Q: What is the target, and where does the binder sit on it?

A: It is a phosphatase-like domain from a Vibrio protein annotated as beta-lactamase hydrolase-like. The binder, a nanobody, is modelled against a helix, the loop and strand that follow it, and the end of another helix. All structures and binding effects here are predicted, not measured.

Q: These are the sequences, numbered sequentially along each chain rather than by an antibody scheme.

Target: MNITKIAENYSVSPQIAVQDIATIKEMGFDGIVCNRPNGEEQGQPLFDELMLEAANQGIDIVAIPMNGPEVTMPMVEQFNQFMQQHQRVLAFCRTGNRSSIIWKAALAVN

Starting nanobody: QVQLQESGGGLVQAGGSLRLSCTYSGQTSSIRAMGWFRQAPGKERETVATIIFSLDKTQYADAVKGRFTISRDNAKDTVYLEMNSLKPEDTAVYYCASVTTSTIGLRWANWGQGTQVTVSS

Here is the predicted structure of the unmutated complex.
């Protein structure tokens, strides 16, 4: 797993696999944000598959899908609500770039 | 809120069958997944079988594969666990639980009170 730390409470990564969720929990993350819509790539894990494993591991996960770099106010509101409820969050999309963009957008609004 | 109620447990001889029911009520449109779990005396609660509602995708613990089947009936707001070829080691209290939409977390919750399954040798 290639994790990039953005801030003390926020890191980003490329696409994660279902089996990565146990490791993410062990690393001390207590929340996951999925910024990747289902169906971008053949073989991509579905969000509900990741959701089930997160529930099994006791780690929280939310979908805030982004089709590109554009960030809307509803996305920011949902993102900030999730960030307020967690201490160390890992967000992902295909490369991590969209997950970095939404964090910067949310920071600018506050 | 989602409320869950288990039923269908009892005493059965080894090799026998039982069907457990888990009836769900309340804000049932929020349910993403349901599962059956079991806890034998002195042991940790363990996952038996799960079903993801949007995909109708099932998963089973290795110990029960080929013997147990999880299914759901949306018309009756019920998830079933059909248990065949029961063994004494299947003796436990069986619980159902759900994963619902939440801004706090997607975790197993809304646990029922449990139903006892006892398999005699």

Each round mutates the baseline, the best nanobody so far. What does isoleucine 104 to lysine, in CDR3, do?

A: It is predicted to be beneficial, and becomes the baseline. Ile104 rests against the target's Gln85, whereas lysine only grazes target Asp60. A positive charge may suit that acidic neighbor, but no salt bridge appears, so the contacts leave the gain largely unexplained.

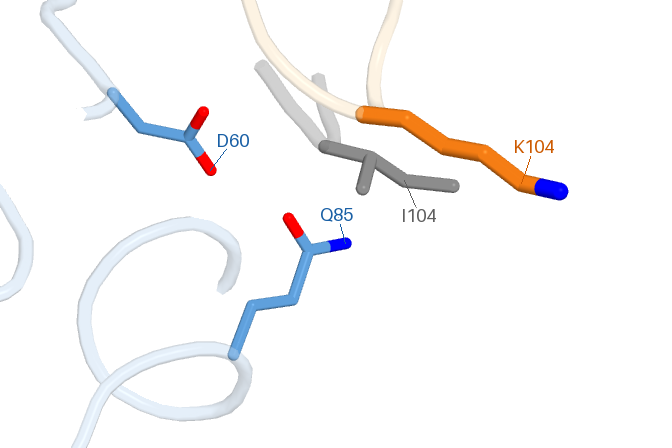
Isoleucine 104 to lysine near Asp60 and Gln85, with the old side chain gray, the new one orange and target residues blue. The close-ups each come from a single predicted structure, whose polar contacts are dashed; the description keeps to bonds found in a majority of the models.

Q: What about leucine 106 to phenylalanine, also in CDR3?

A: This is expected to help greatly, and it is carried forward. Both side chains lie against the target's Phe47, Met51 and Ile61. Since the partners stay the same, the broader aromatic ring probably fills this hydrophobic patch more completely.

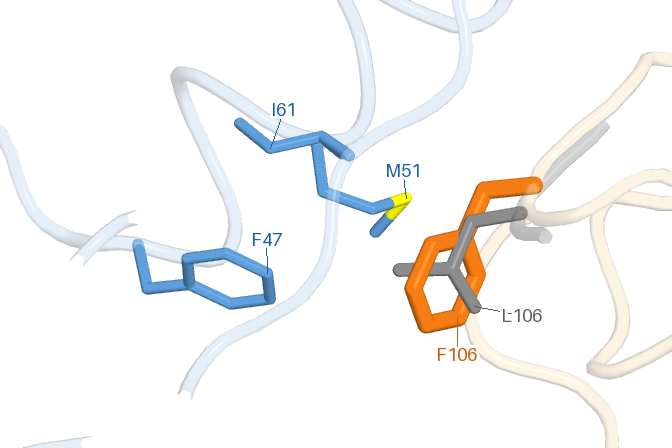
Leucine 106 to phenylalanine, with target Phe47, Met51 and Ile61.

Q: And threonine 50 to valine, in CDR2, together with lysine 104 to arginine?

A: The pair is predicted to be deleterious, so both are dropped. Valine firms up a faint contact with target Leu52, while arginine forms a salt bridge to target Asp60 and packs against Gln85. The nanobody's Phe106 also gains a backbone hydrogen bond to target Ile61, though its Ile52 loses target Glu49. These mostly attractive contacts do not explain the result, and neither mutation can be blamed alone.

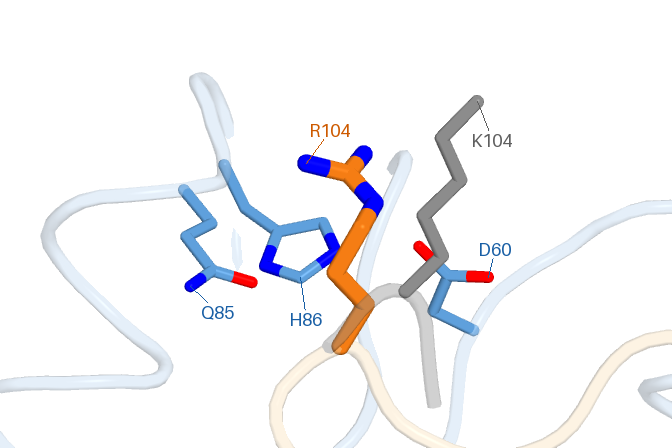
Lysine 104 to arginine, with target Asp60, Gln85 and His86 and the old binder laid onto the new pose.

Q: How does arginine 107 to proline fare in CDR3?

A: It is expected to hurt badly and is discarded. Arg107 lies against target Gly58 and hydrogen-bonds to its backbone. With proline, the nanobody has no reliable predicted placement. Proline cannot donate a hydrogen bond and restricts the backbone, either of which could unsettle the loop.

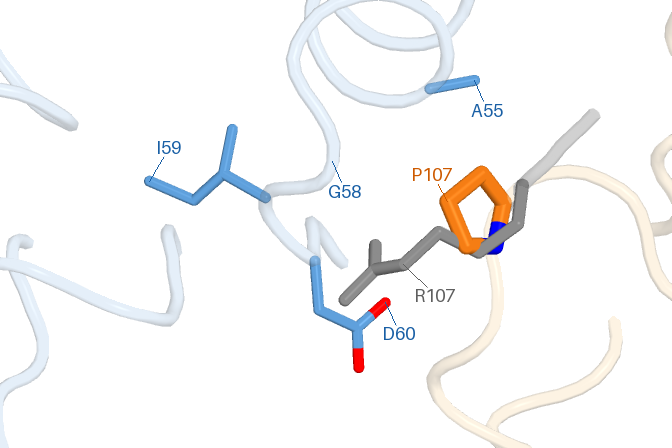
Arginine 107 to proline, with target Ala55, Gly58, Ile59 and Asp60.

Q: Suppose isoleucine 52 to methionine, in CDR2, comes with phenylalanine 106 to serine?

A: The prediction is strongly deleterious, and the baseline stands. Methionine retains the target's Asp48 and Glu49 but loses Leu52. Serine keeps target Met51 and makes a backbone hydrogen bond to Ile61, but gives up the ring's packing against Phe47 and Ile61. Both shed hydrophobic contact, so either could contribute.

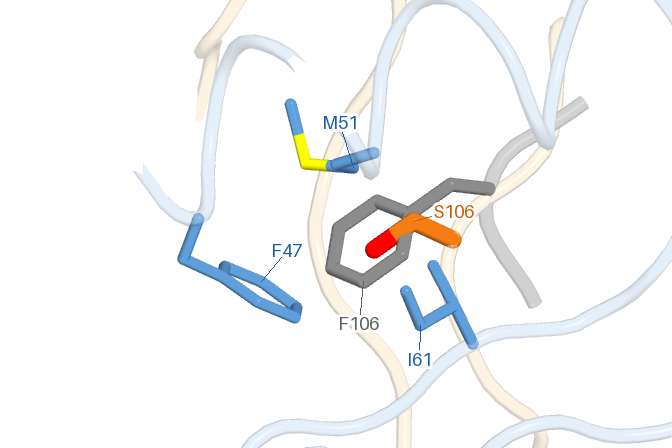
Phenylalanine 106 to serine, with target Phe47, Met51 and Ile61.

Q: What happens with glycine 105 to valine, in CDR3?

A: Valine is expected to hurt, so glycine stays. A glancing contact with target Asp60 becomes real packing, and the nanobody's Lys57 settles against target Glu49. A branched, nonpolar group may be awkward beside a carboxylate, or may strain the loop.

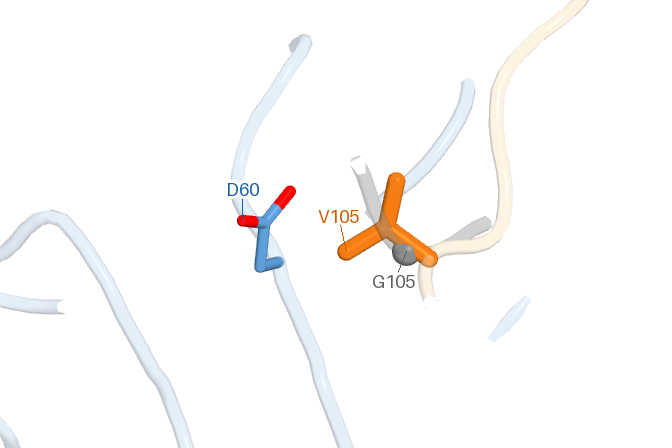
Glycine 105 to valine, with target Asp60.

Q: And serine 54 to aspartate, in CDR2, with arginine 107 to leucine?

A: Together they are predicted to be highly deleterious, and neither is kept. Ser54 hydrogen-bonds to target Asp48, whereas aspartate brings one negative charge close to another. Leucine still touches target Gly58 but cannot replace arginine's hydrogen bond to it. This round cannot separate the two likely costs.

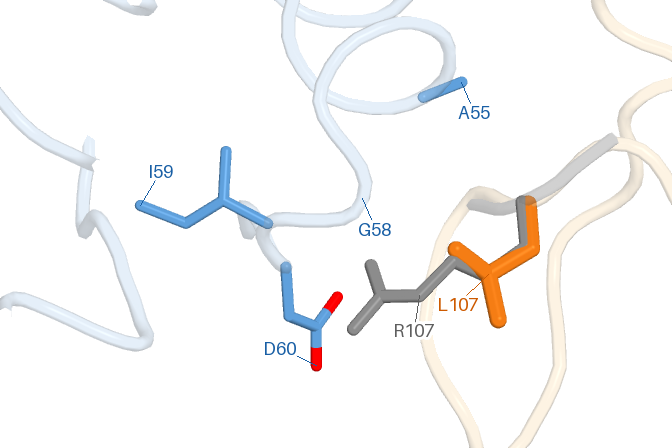
Arginine 107 to leucine, with target Ala55, Gly58, Ile59 and Asp60.

Q: What does phenylalanine 106 to tryptophan do?

A: It is expected to hurt severely, leaving phenylalanine in place. Tryptophan still meets the target's Phe47 and Met51 but loses Ile61. The patch seems to have a size or shape limit, accommodating a single ring better than a fused pair.

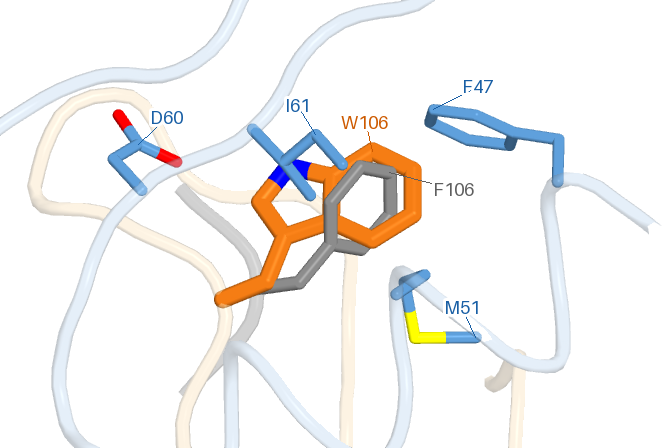
Phenylalanine 106 to tryptophan, with target Phe47, Met51, Asp60 and Ile61.

Q: How about isoleucine 52 to valine?

A: A strongly deleterious effect is predicted, so isoleucine remains. Ile52 spans the target's Asp48, Glu49 and Leu52, while valine reaches only Leu52. One carbon fewer apparently leaves it too short to cover this face of the helix.

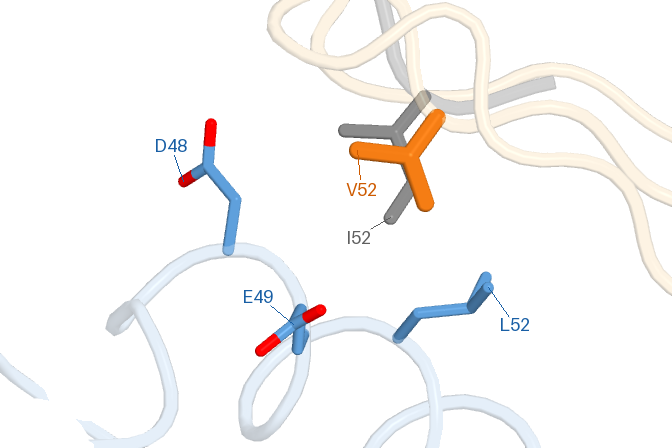
Isoleucine 52 to valine, with target Asp48, Glu49 and Leu52.

Q: And arginine 107 to glycine?

A: Glycine is expected to hurt and is not adopted. It loses the hydrogen bond and packing with target Gly58 and merely brushes Ala55. Next door, the nanobody's Phe106 leaves the target's Phe47, Met51 and Ile61 for Asp60. This suggests that Arg107 also helps hold its neighbor on the hydrophobic patch.

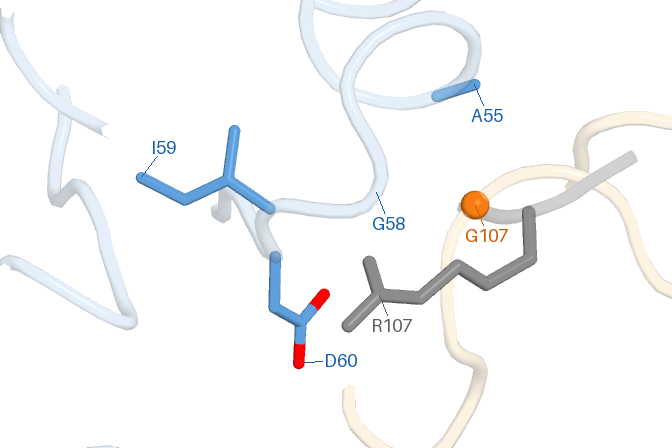
Arginine 107 to glycine, with target Ala55, Gly58, Ile59 and Asp60.

Q: What comes of lysine 104 to asparagine?

A: It is predicted to be neutral, and the baseline keeps lysine. Besides target Asp60, asparagine skims Ile61, Gln81, Phe82 and His86 without engaging any firmly. The nanobody's Lys57 gains packing against target Glu49. Positive charge at position 104 therefore looks dispensable.

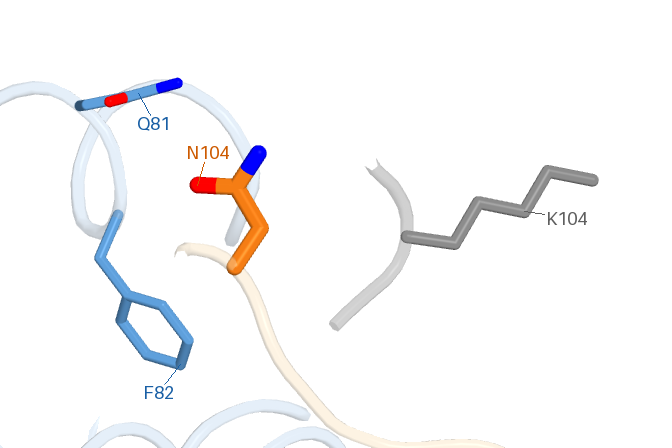
Lysine 104 to asparagine, with target Gln81 and Phe82 and the old binder laid onto the new pose.

Q: What about threonine 50 to serine with lysine 104 to phenylalanine?

A: This pair is expected to help, and both enter the baseline. Serine, like threonine, only grazes target Leu52. Phenylalanine exchanges lysine's faint contact for packing against the target's Asp60, Phe82, Gln85 and His86, plus a backbone-to-backbone hydrogen bond with Ile61. The nanobody's Lys57 also packs against target Glu49. The ring makes the more visible change, but this round cannot divide the credit.

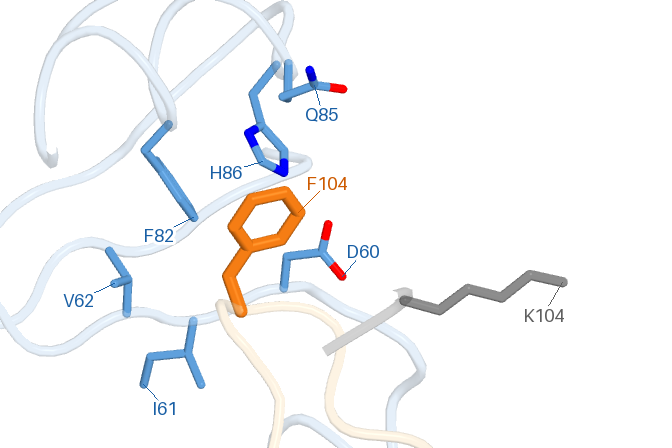
Lysine 104 to phenylalanine, with target Asp60, Ile61, Val62, Phe82, Gln85 and His86 and the old binder laid onto the new pose.

Q: How does phenylalanine 106 to isoleucine compare?

A: It is predicted to be deleterious and is set aside. In this baseline, Phe106 lies against the target's Met51 and Ile61. Isoleucine keeps both, adding Ala55 and a hydrogen bond to Asp60 that involves backbone. Although the nanobody's Val99 gains target Met51, its Lys57 loses packing with Glu49, its Phe104 loses Gln85, and its Arg107 loses the hydrogen bond to Gly58. The branched shape may seat the surrounding residues less well.

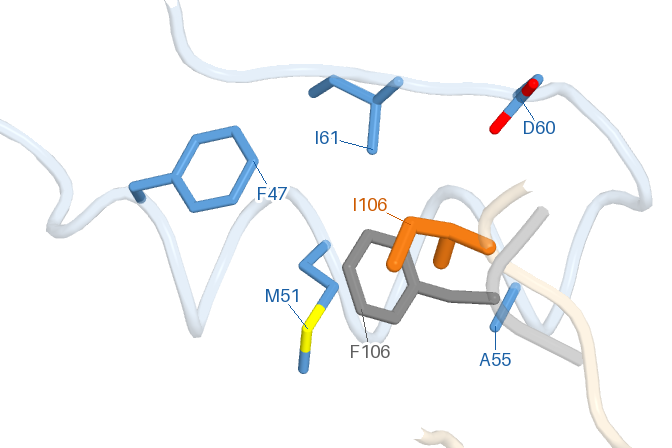
Phenylalanine 106 to isoleucine, with target Phe47, Met51, Ala55, Asp60 and Ile61.

Q: And serine 54 to threonine?

A: The predicted effect is neutral, so serine stays. Either hydroxyl hydrogen-bonds to target Asp48, and the extra methyl group seems to matter little.

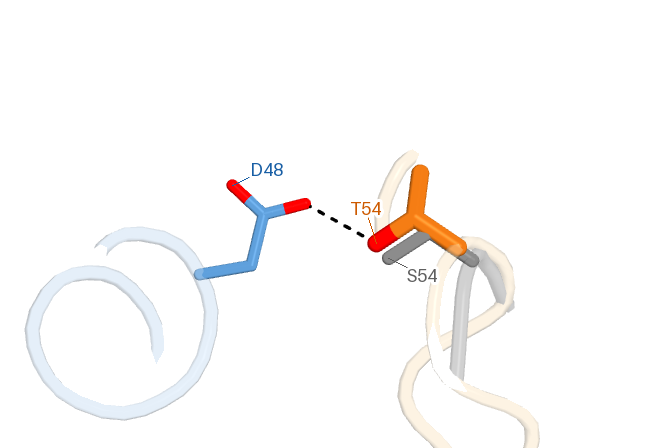
Serine 54 to threonine, with target Asp48.

Q: What does phenylalanine 104 to isoleucine do?

A: Restoring the starting residue is expected to hurt, so phenylalanine is retained. Isoleucine keeps only target Gln85, losing Asp60, Phe82, His86 and the backbone bond to Ile61. The nanobody's Arg107 also slips off target Ile59. With Ser50 unchanged, this comparison supports a contribution from the ring itself, beyond simple hydrophobicity.

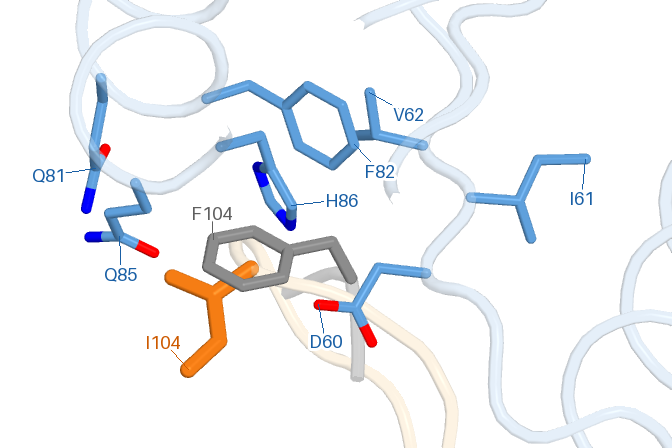
Phenylalanine 104 to isoleucine, with target Asp60, Ile61, Val62, Gln81, Phe82, Gln85 and His86.

Q: What about serine 50 to glycine?

A: Glycine is predicted to be deleterious and is not kept. Serine's light touch on target Leu52 disappears, as does the packing of nanobody Arg107 against target Ile59. These small losses are a thin explanation; glycine might also loosen the base of CDR2.

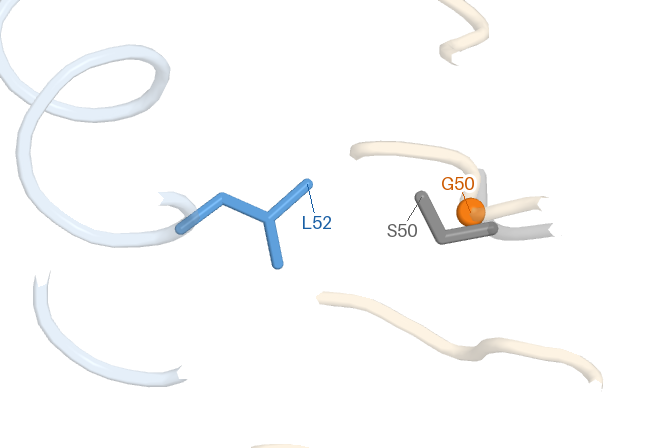
Serine 50 to glycine, with target Leu52.

Q: And glycine 105 to alanine?

A: Alanine is expected to help, and joins the baseline. Like glycine, it hardly touches target Asp60, and the nanobody's Arg107 loses its packing against target Ile59, so contacts do not account for the gain. A methyl group may steady the loop without the bulk that valine brings.

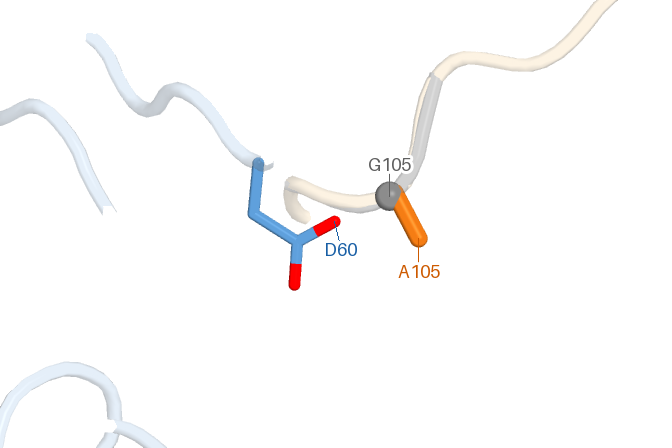
Glycine 105 to alanine, with target Asp60.

Q: How does arginine 107 to leucine fare on its own?

A: It is predicted to be severely deleterious, so arginine stays. Here Arg107 has a salt bridge to target Asp60 as well as its packing and hydrogen bond with Gly58. Leucine loses these and only brushes the target's Ala55 and Ile59. The nanobody shifts, and its Ile52, Leu55 and Lys57 lose their packing against target Glu49. Arginine's polar contacts appear to anchor the whole pose.

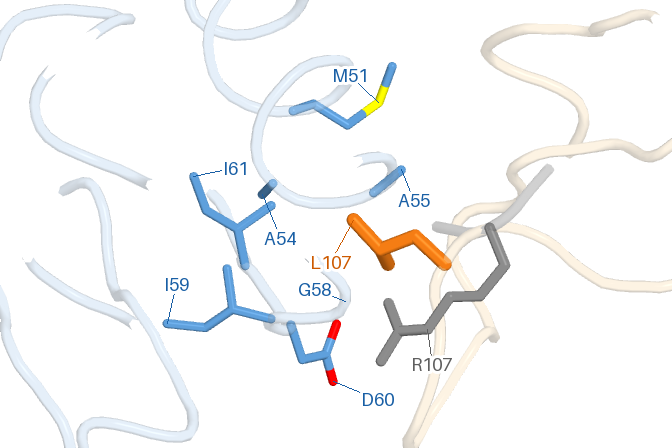
Arginine 107 to leucine, with target Met51, Ala54, Ala55, Gly58, Ile59, Asp60 and Ile61.

Q: And serine 50 to aspartate?

A: This is predicted to be neutral, and the baseline is unchanged. Aspartate sits more firmly against target Leu52 than serine does, but placing a charge beside a hydrophobic side chain may offset that gain.

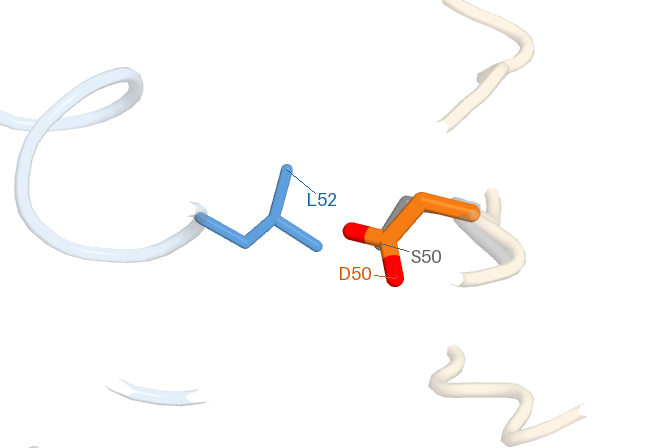
Serine 50 to aspartate, with target Leu52.

Q: Which design comes out best overall?

A: The nanobody carrying threonine 50 to serine, isoleucine 104 to phenylalanine, glycine 105 to alanine and leucine 106 to phenylalanine. It is predicted to bind far better than the starting design, with a confidently modelled interface.

Final nanobody: QVQLQESGGGLVQAGGSLRLSCTYSGQTSSIRAMGWFRQAPGKERETVASIIFSLDKTQYADAVKGRFTISRDNAKDTVYLEMNSLKPEDTAVYYCASVTTSTFAFRWANWGQGTQVTVSS

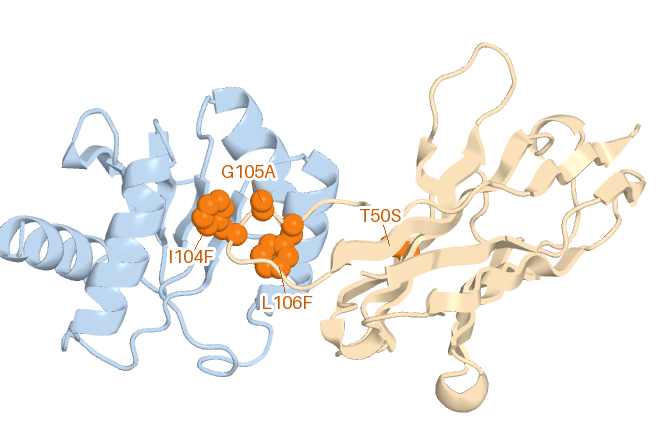
The final complex, with the target pale blue, the binder pale orange and side chains that differ from the start as orange spheres.

Q: So what does this target want from a binder?

A: The predictions favor aromatic packing in CDR3 with a polar anchor beside it. On the nanobody, that means phenylalanine at 106 against target Met51 and Ile61, phenylalanine at 104 against target Phe82, Gln85 and His86, and arginine at 107 reaching target Gly58 and Asp60. Alanine is favored at 105.

In CDR2, they favor isoleucine at 52 across the target's Asp48, Glu49 and Leu52, and serine or threonine at 54 to hydrogen-bond with Asp48. Position 50 accepts serine or aspartate. The nanobody's Arg32 and Lys57 form salt bridges to target Asp48 and Glu49 respectively, Leu55 covers target Leu46, and Trp108 meets target Leu52, Ala55 and Asn56, though these positions are never varied.

The predictions argue against replacing Arg107, and against tryptophan or isoleucine at 106, isoleucine at 104, valine at 52 or 105, and glycine at 50. A negative charge facing target Asp48 also looks unfavorable, although it appears only alongside another mutation.